The site on this target, a squalene cyclase C-terminal domain-containing protein from Thermoplasmata, posed a problem of mixed chemistry. Aromatic and aliphatic side chains lay among charges of both signs, across helices and loops, so the 84-residue minibinder had to cover greasy surface without stranding polar groups. All structures and effects described here came from a structure prediction model rather than measurement, and real binding may differ.

Target sequence: MVVVGLKTEIDRIIEESSRKLYQISIPPVRCWLLDGVLYKGREDSAYQKALAECERYPPRVKLLNTLREDGTWPISKQRMIEEDAGPGPPFGWTSTMVLRNLYLLYEYFTPPGTGYTDNALERILEWQHEDGYILGPEQDMLPRPARNGLAMCVLYRFKKERDPRVRKLVQWIVDSQRHDGGWNIPFIQDARYRDEYKYLPIDEFVAMVKRGEVAACTAEESRTIPSCIWSTLGALRGLNWSDSLREDKKFRSGGDFLLNSFFKRNYHTNFYYSEKNWTMLKFPVYYGSGLTAIDCLEYMGFGPDDPRMEKAIRWLISMRRSDGFWYRSIRPHILDDQWITVTALMILAFYLRMY

Starting binder: MDELEKMAENIKDPEFKKLYKQQIKLMKLYYEYFDDPDNKKLFKELKKAFKKVSKGAKKVPDFRIFLKGFYDFYEEVMFEIEEE

Backbone model:
Amino acid sequence: MVVVGLKTEIDRIIEESSRKLYQISIPPVRCWLLDGVLYKGREDSAYQKALAECERYPPRVKLLNTLREDGTWPISKQRMIEEDAGPGPPFGWTSTMVLRNLYLLYEYFTPPGTGYTDNALERILEWQHEDGYILGPEQDMLPRPARNGLAMCVLYRFKKERDPRVRKLVQWIVDSQRHDGGWNIPFIQDARYRDEYKYLPIDEFVAMVKRGEVAACTAEESRTIPSCIWSTLGALRGLNWSDSLREDKKFRSGGDFLLNSFFKRNYHTNFYYSEKNWTMLKFPVYYGSGLTAIDCLEYMGFGPDDPRMEKAIRWLISMRRSDGFWYRSIRPHILDDQWITVTALMILAFYLRMY
Amino acid sequence: MDELEKMAENIKDPEFKKLYKQQIKLMKLYYEYFDDPDNKKLFKELKKAFKKVSKGAKKVPDFRIFLKGFYDFYEEVMFEIEEE
């Protein structure tokens, strides 16, 4: 069986690529390498040194210094015009930067409560809809499950899981899980695909949704419409932060959906429809891709026993370059490549421990 | 495939139709650029398509609602063309 050969191959890859990455690593990547690949404890002197260096890591310092007391980061003048600052505009660039930058600050080992980070978390929660989901300032009826999964991740990382508003967000994500284990954006990935609406001009459909003339799909109608791979991945990555869901069969059915969909075209042709989205190595590493899907599935408990996981892991190994690194697919960059590389190595190290 | 382009021909509002076609073009260019990331012509075309969709969305409120379904894709493209 190829399984025995795979374990040995992963051992070799980790040894070689970790050594090479360590030599050039920026402080937060070195911390993740020591913690999640080499499994050093906090008492380790190299780990303590790297943590101290993260405090002075210029991108971390810059993010903390540019975070405003109102809980937001500046956005470009062009993006402010597009956002039409305040409730209503279609692009939540302010909310996007808050989520992205809090994600990065955690990756840089920023403790909860540092600077104005609590104010940023409060700003996210101020954008919560009465139904529990968070959409930034626009607060409309098209919640994005992947975005809400990212919001859950950020809120848990910074220790807000006990806030009733966070529980309400989690409940919305849980309650919106579909019959096949996955998630869809309401209306636009759901009712739009009913026979009644799928041939209607899309501008007329949007106008009907806006006027409240489109009912949500019934359970029976939903069974004829598959879930979106990428909405599903984002939701699951958020839910992985909840310990209480670990053994839940419904939660785990989302993992089966992802594994059965791996390398396949998304049903929803307007939404990352190309199979290529699976094999794109992206930065930040929270963007939906094969890399983040494997990471998600491992934390859900899918491992070497599953041939679908072995196939995905062999794909990831195949993306390793001859120099031992994984490169960003669009516009490779030495810093972004380190993040992708340490993420791939942590995935492989975790997989190895599941044997 | 051309199924998305055929669906676009159904659209009644001419401004929405124009923007919907630009969104399809943006998606195609993104994956073409992924296949050929050293192609500066493709990158320039990607930037142009993104700017047309972005500017047009301000003027056509129903298209903005539609575009919110693509927000994560739109975020990725935005950071690709504006990152340094």
């Amino acid at each position: 069986m190829v399984v025995v050969g795979l374990k040995t191959e992963i051992d070799r890859i980790i040894e070689e690529s970790s050594r090479k990455l360590y030599q050039i690593s920026i402080p937060p990547v070195r911390c993740w390498l020591l913690d999640g690949v080499l499994y050093k404890g906090r008492e380790d002197s190299a780990y303590q040194k790297a943590l101290a260096e993260c405090e002075r890591y210029p991108p971390r310092v810059k993010l903390l210094n540019t975070l405003r007391e109102d809980g937001t980061w500046p956005i470009s003048k062009q993006r402010m015009i597009e956002e039409d600052a305040g409730p209503g505009p279609p692009f939540g660039w302010t909310s996007t930067m808050v989520l992205r930058n809090l994600y990065l600050l955690y990756e840089y080992f920023t403790p909860p409560g540092t600077g104005y980070t609590d104010n940023a978390l409060e700003r996210i929660l101020e954008w919560q809809h009465e139904d529990g989901y968070i959409l930034g300032p626009e607060q409309d009826m098209l919640p994005r499950p992947a975005r809400n999964g990212l919001a859950m991740c950020v809120l848990y990382r910074f220790k807000k899981e006990r806030d009733p508003r966070v529980r309400k967000l989690v409940q919305w994500i849980v309650d919106s899980q579909r019959h096949d284990g996955g998630w869809n954006i309401p209306f636009i990935q759901d009712a739009r695909y009913r026979d009644e609406y799928k041939y209607l001009p899309i501008d007329e459909f949007v106008a009907m949704v806006k006027r409240g003339e489109v009912a949500a799909c019934t359970a029976e109608e939903s069974r004829t419409i598959p879930s979106c791979i990428w909405s599903t991945l984002g939701a699951l990555r958020g839910l992985n932060w909840s310990d209480s869901l670990r053994e839940d069969k419904k939660f785990r059915s989302g993992g089966d959906f992802l594994l059965n969909s791996f390398f396949k075209r998304n049903y929803h042709t307007n939404f990352y429809y190309s199979e290529k989205n699976w094999t794109m190595l992206k930065f930040p590493v929270y963007y939906g891709s094969g890399l983040t899907a494997i990471d998600c599935l491992e934390y859900m408990g899918f491992g070497p026993d599953d041939p679908r996981m072995e196939k995905a892991i062999r794909w990831l190994i195949s993306m390793r370059r001859s120099d031992g690194f994984w490169y960003r697919s669009i516009r490779p960059h030495i810093l972004d490549d380190q993040w992708i590389t340490v993420t791939a190595l942590m995935i492989l190290a975790f997989y190895l421990r599941m044997y | 495939m051309d199924e998305l382009e055929k669906m676009a021909e159904n659209i009644k509002d001419p401004e929405f139709k124009k923007l919907y076609k630009q969104q399809i073009k943006l998606m195609k260019l993104y994956y073409e650029y992924f296949d050929d990331p050293d192609n500066k012509k493709l990158f320039k075309e990607l930037k142009k398509a993104f700017k047309k969709v972005s500017k047009g969305a301000k003027k056509v409120p129903d298209f903005r609602i539609f575009l919110k379904g693509f927000y994560d894709f739109y975020e990725e493209v935005m950071f690709e063309i504006e990152e340094e």

The first step was p.Lys12Val+p.Asp62Asn. The binder's loop residue Lys12 had rested on target Pro201 and hydrogen-bonded through its backbone to Asp203, while Asp62, in helix 4, touched Val206 and paired with Lys210. The variant's predicted grip neither tightened nor loosened, and the baseline stood. Val12 kept the loop contacts and added Glu204; Asn62 kept Val206 but lost the salt bridge, which therefore seemed dispensable in this combination.

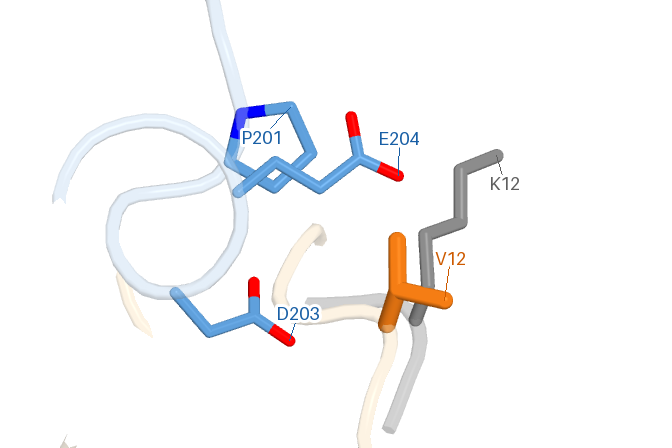
The p.Lys12Val site beside target Pro201, Asp203 and Glu204, with the old side chain gray, the new one orange and target residues blue. In every panel, a dashed line is a polar contact in that particular model; a bond that most other predictions lack is treated as absent in the text.

Next came p.Arg64Gln+p.Lys68Gln in helix 4. Both old residues had lain against target Pro90, and Lys68 also formed a salt bridge with Asp140. Through this pair the modelled affinity rose, and it became the baseline. Gln64 only grazed Gly88, whereas Gln68 met Asp140 and Leu142 and hydrogen-bonded to the backbone of Met141 and Leu142. A neutral amide may have suited that loop better than a charge, though neither mutation was tested alone.

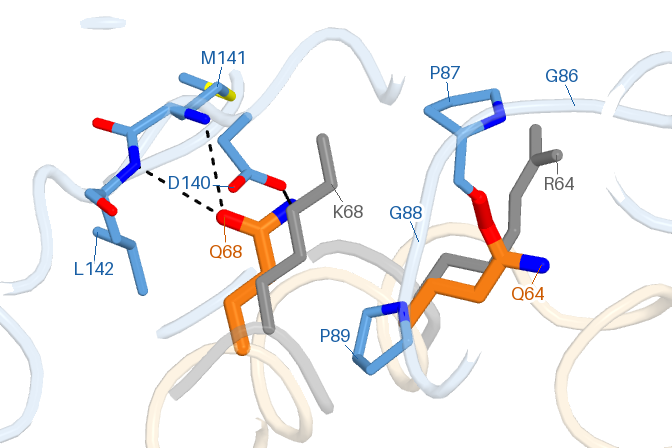
The p.Arg64Gln+p.Lys68Gln sites with target Gly86 to Pro89 and Asp140 to Leu142.

In helix 4, p.Leu67Tyr replaced a residue without lasting target contact. Once it was introduced, the computed interaction persisted essentially unaltered, so it was not kept. Tyr67 reached target Pro90 and Phe91, but binder Phe79 left Thr96, and the gains and losses may have cancelled.

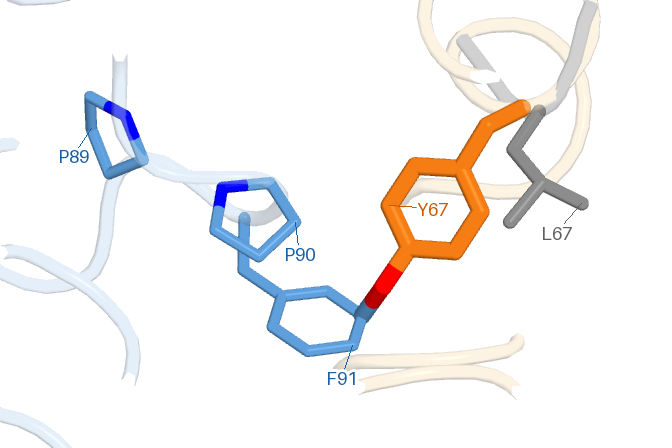
The p.Leu67Tyr site with target Pro89, Pro90 and Phe91.

The mutation p.Phe66Glu put an acid in helix 4 where a ring had leaned on target Ile202. The predicted grip loosened sharply, and the baseline was retained. Glu66 found a salt bridge with Arg192, but the binder shifted and its Lys12 lost Pro201 and Asp203. An ion pair was apparently a poor substitute for hydrophobic cover on Ile202.

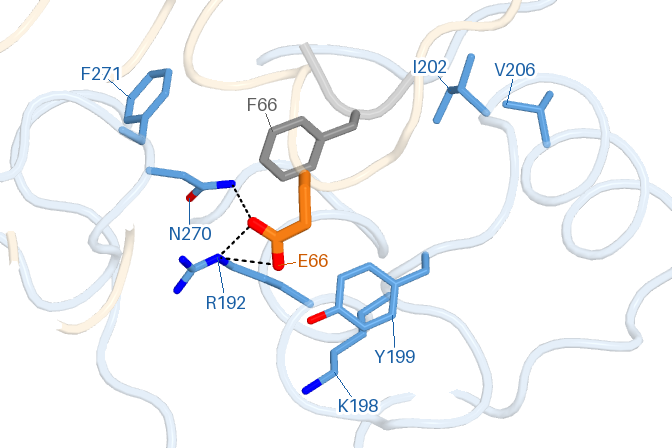
The p.Phe66Glu site with target residues including Arg192, Ile202 and Asn270.

Helix 2 received p.Phe16Trp+p.Met27Glu. Phe16 had covered target Ile202 and Asp203, while Met27 had no consistent partner in this baseline. With the binder so modified, its expected affinity held steady, and neither mutation was carried forward. Trp16 preserved the old contacts and extended to Val206; Glu27 merely brushed Tyr272. Position 16 seemed able to accommodate a larger ring.

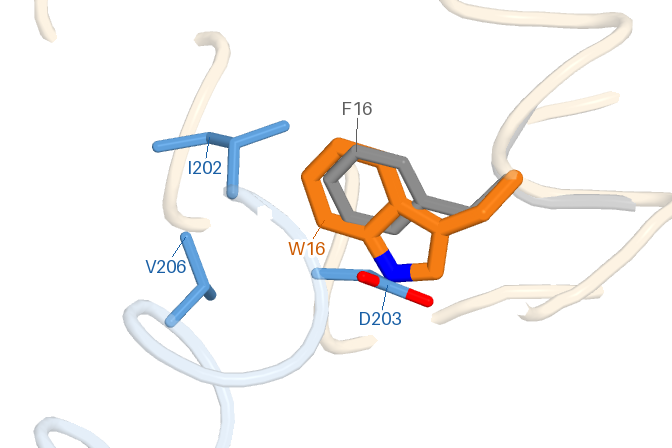
The p.Phe16Trp site with target Ile202, Asp203 and Val206.

With p.Phe16Leu, the same ring over target Ile202 and Asp203 gave way to an aliphatic side chain. Once leucine was in place, the modelled interaction weakened greatly, and Phe16 stayed. Leu16 touched Pro201 instead, the binder moved, and its Ile11 and Lys12 lost Asp203. Hydrophobicity alone was evidently insufficient; the breadth of an aromatic ring probably mattered.

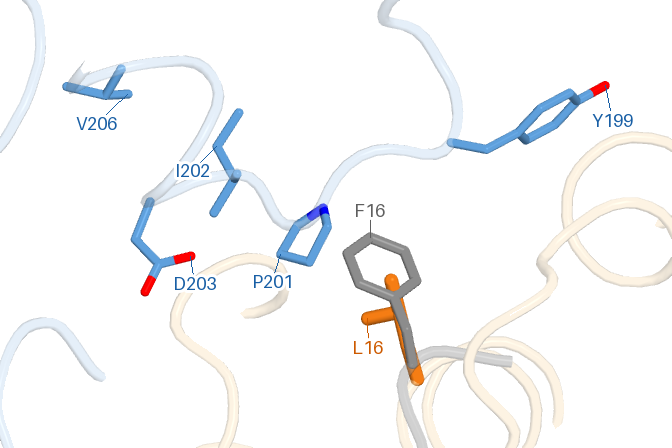
The p.Phe16Leu site with target Tyr199, Pro201, Ile202, Asp203 and Val206.

The following step, p.Asp13Pro, altered a binder loop residue whose backbone had hydrogen-bonded to target Asp203. The predicted grip was far looser, and the mutation was dropped. The model could not place this variant reliably, so its contacts were unknown. Proline lacks an amide hydrogen and restricts the backbone, either of which could have disrupted the loop.

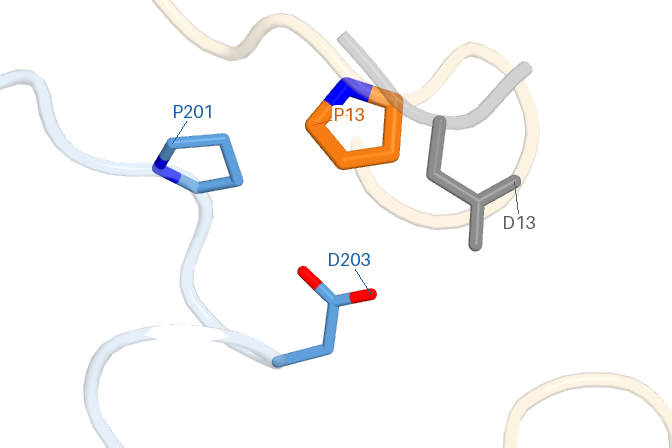
The p.Asp13Pro site with target Pro201 and Asp203.

In p.Tyr74Met, a flexible side chain replaced a helix 4 ring that had no persistent target contact in the baseline. Through this mutation the computed affinity rose, and it joined the two glutamines in a new baseline. Met74 settled against target Phe91, while binder Asp62 gained Ala207 and Gln64 gained Pro87. Methionine plausibly moulded itself to Phe91 more readily than the rigid tyrosine had.

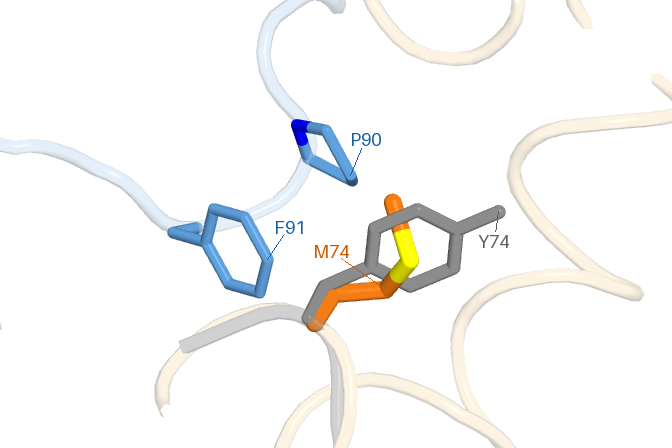
The p.Tyr74Met site with target Pro90 and Phe91.

Then p.Asp13Asn+p.Asp62Leu removed two binder acids. Asp13 had made its backbone bond to target Asp203, and Asp62 had touched Ala207 and paired with Lys210. Once both were replaced, the predicted interaction weakened markedly, leaving the baseline unchanged. Asn13 lost regular contact, and Leu62 lay on a different patch that included Arg192, Tyr197 and Phe205. Since asparagine at 62 had been tolerated earlier, the lost salt bridge was an unlikely sole cause. A disturbed loop or a leucine drawn elsewhere could have been responsible.

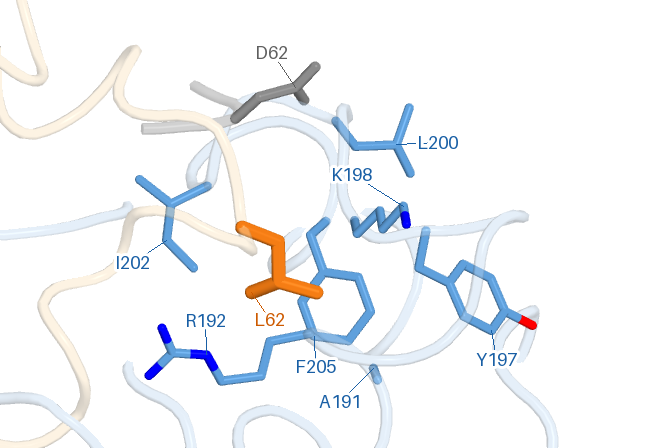
The p.Asp62Leu site, with the old binder laid onto the new pose, among target residues including Arg192, Tyr197 and Phe205.

In helix 2, p.Tyr33Asp changed a ring that had rested on target Ile330. The modelled grip slackened severely, and Tyr33 was retained. No trustworthy pose emerged. A short carboxylate would be a poor partner for isoleucine and might also have destabilized the helix.

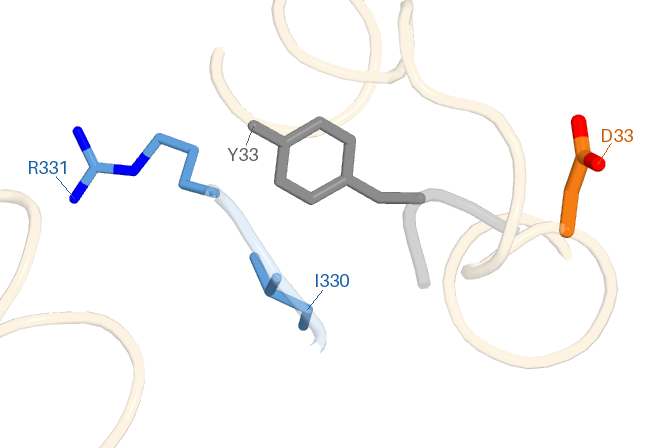
The p.Tyr33Asp variant laid onto the earlier design's pose, beside target Ile330 and Arg331.

The mutation p.Ile11Ala shortened a binder loop residue that had sat against target Ile202 and Asp203. Through this truncation the expected affinity fell steeply, so the baseline stood. Ala11 only skimmed Pro201 and Asp203 and no longer reached Ile202, suggesting that the position needed hydrophobic bulk.

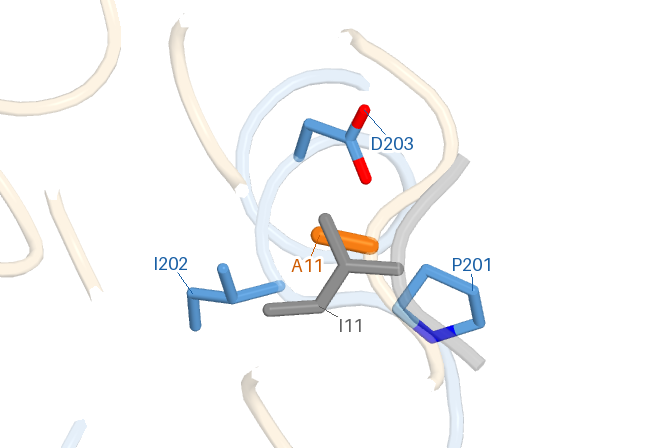
The p.Ile11Ala site with target Pro201, Ile202 and Asp203.

Two positive charges arrived with p.Tyr31Arg+p.Glu75Lys. In helix 2, Tyr31 had contacted target Ser274, Lys276 and Met280; in helix 4, Glu75 had touched Phe91 and Thr96 and hydrogen-bonded to Tyr286. Once the pair was introduced, the computed interaction became far weaker, and both were discarded. The binder's placement was too uncertain to interpret. Repulsion from basic target residues such as Lys276 was plausible, but the two effects could not be separated.

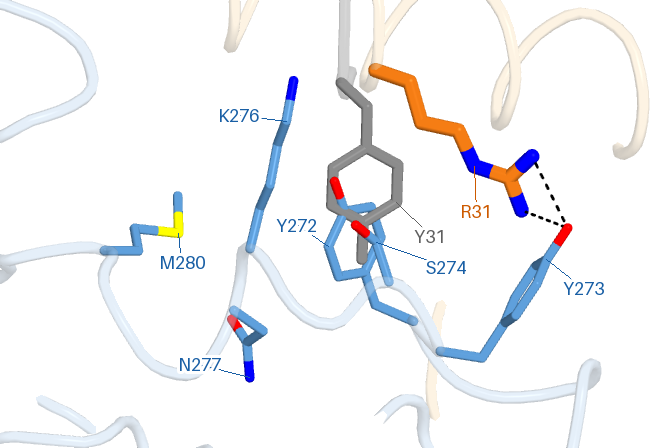
The p.Tyr31Arg site with target residues including Ser274, Lys276 and Met280.

With p.Phe16Arg, a charged side chain replaced the binder ring that now spanned target Ile202, Asp203 and Val206. The predicted grip loosened drastically, and Phe16 again remained. Arg16 scarcely reached Asp203 despite their opposite charges, the pose changed, and binder Ile11 came off Ile202. Alongside the leucine and tryptophan results, this pointed to a need for a large aromatic face.

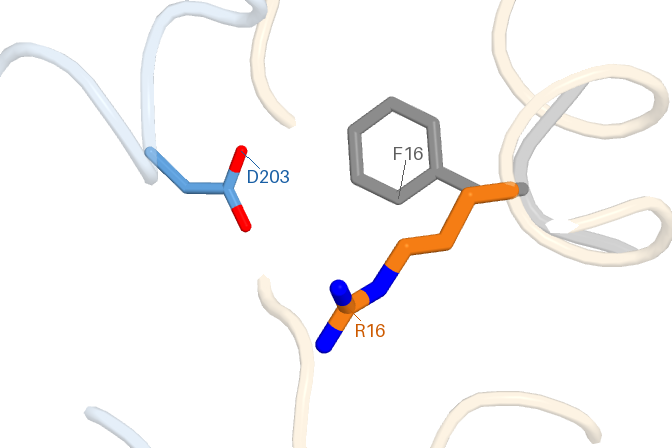
The p.Phe16Arg site near target Asp203, with the old binder laid onto the new pose.

Helix 4 then received p.Ile65Arg+p.Gln68Ala. Ile65 had nestled against target Met141, Val206 and Lys210, while Gln68 touched Asp140 and Leu142 and bonded to the backbone of Gln139 and Leu142. Through these mutations the modelled affinity fell, and they were not adopted. In a displaced pose, Arg65 paired with Asp140 and Ala68 touched Ile188. The new salt bridge apparently did not repay the lost packing and hydrogen bonds, though each mutation's share was unknown.

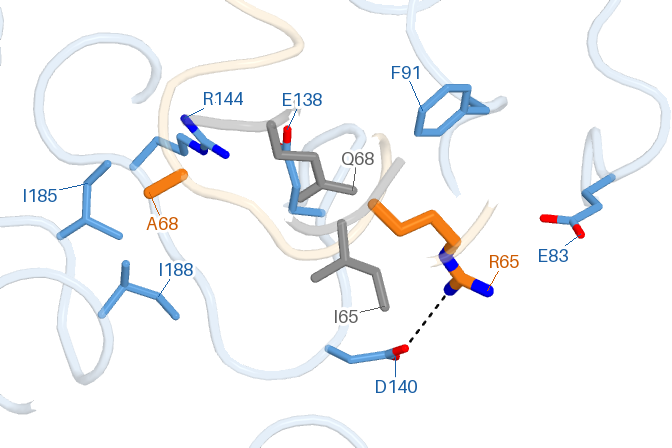
The p.Ile65Arg+p.Gln68Ala sites, with the old binder laid onto the new pose, near target residues including Asp140, Arg144 and Ile188.

The best design overall was p.Arg64Gln+p.Lys68Gln+p.Tyr74Met, which was predicted to bind better than the start, with a confidently modelled interface.

Final binder: MDELEKMAENIKDPEFKKLYKQQIKLMKLYYEYFDDPDNKKLFKELKKAFKKVSKGAKKVPDFQIFLQGFYDFMEEVMFEIEEE

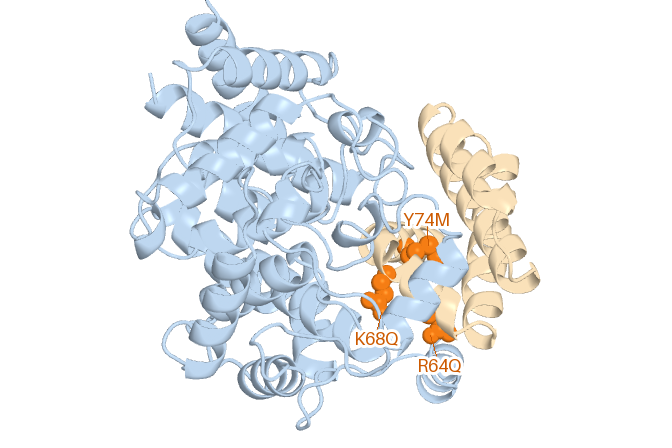
The whole final complex, with the target pale blue, the binder pale orange and side chains differing from the start as orange spheres.

Above all, the predictions favored hydrophobic cover around target Ile202: a bulky aliphatic residue at binder position 11, a large aromatic at 16 and phenylalanine at 66, with Asp13 retained in the loop that bonded to Asp203. They also favored tyrosine at 33 against Ile330, flexible methionine at 74 against Phe91, and neutral glutamines, as a pair, at 64 and 68 near the target's loop backbones. Tyr31, Ile65 and Glu75 looked worth keeping, although they were changed only in combinations. Binder positions 12, 27 and 67 tolerated the substitutions tried. The changes to avoid were shrinking the side chains around Ile202, putting proline at 13, and trading hydrophobic contacts for charges, even where a new salt bridge formed.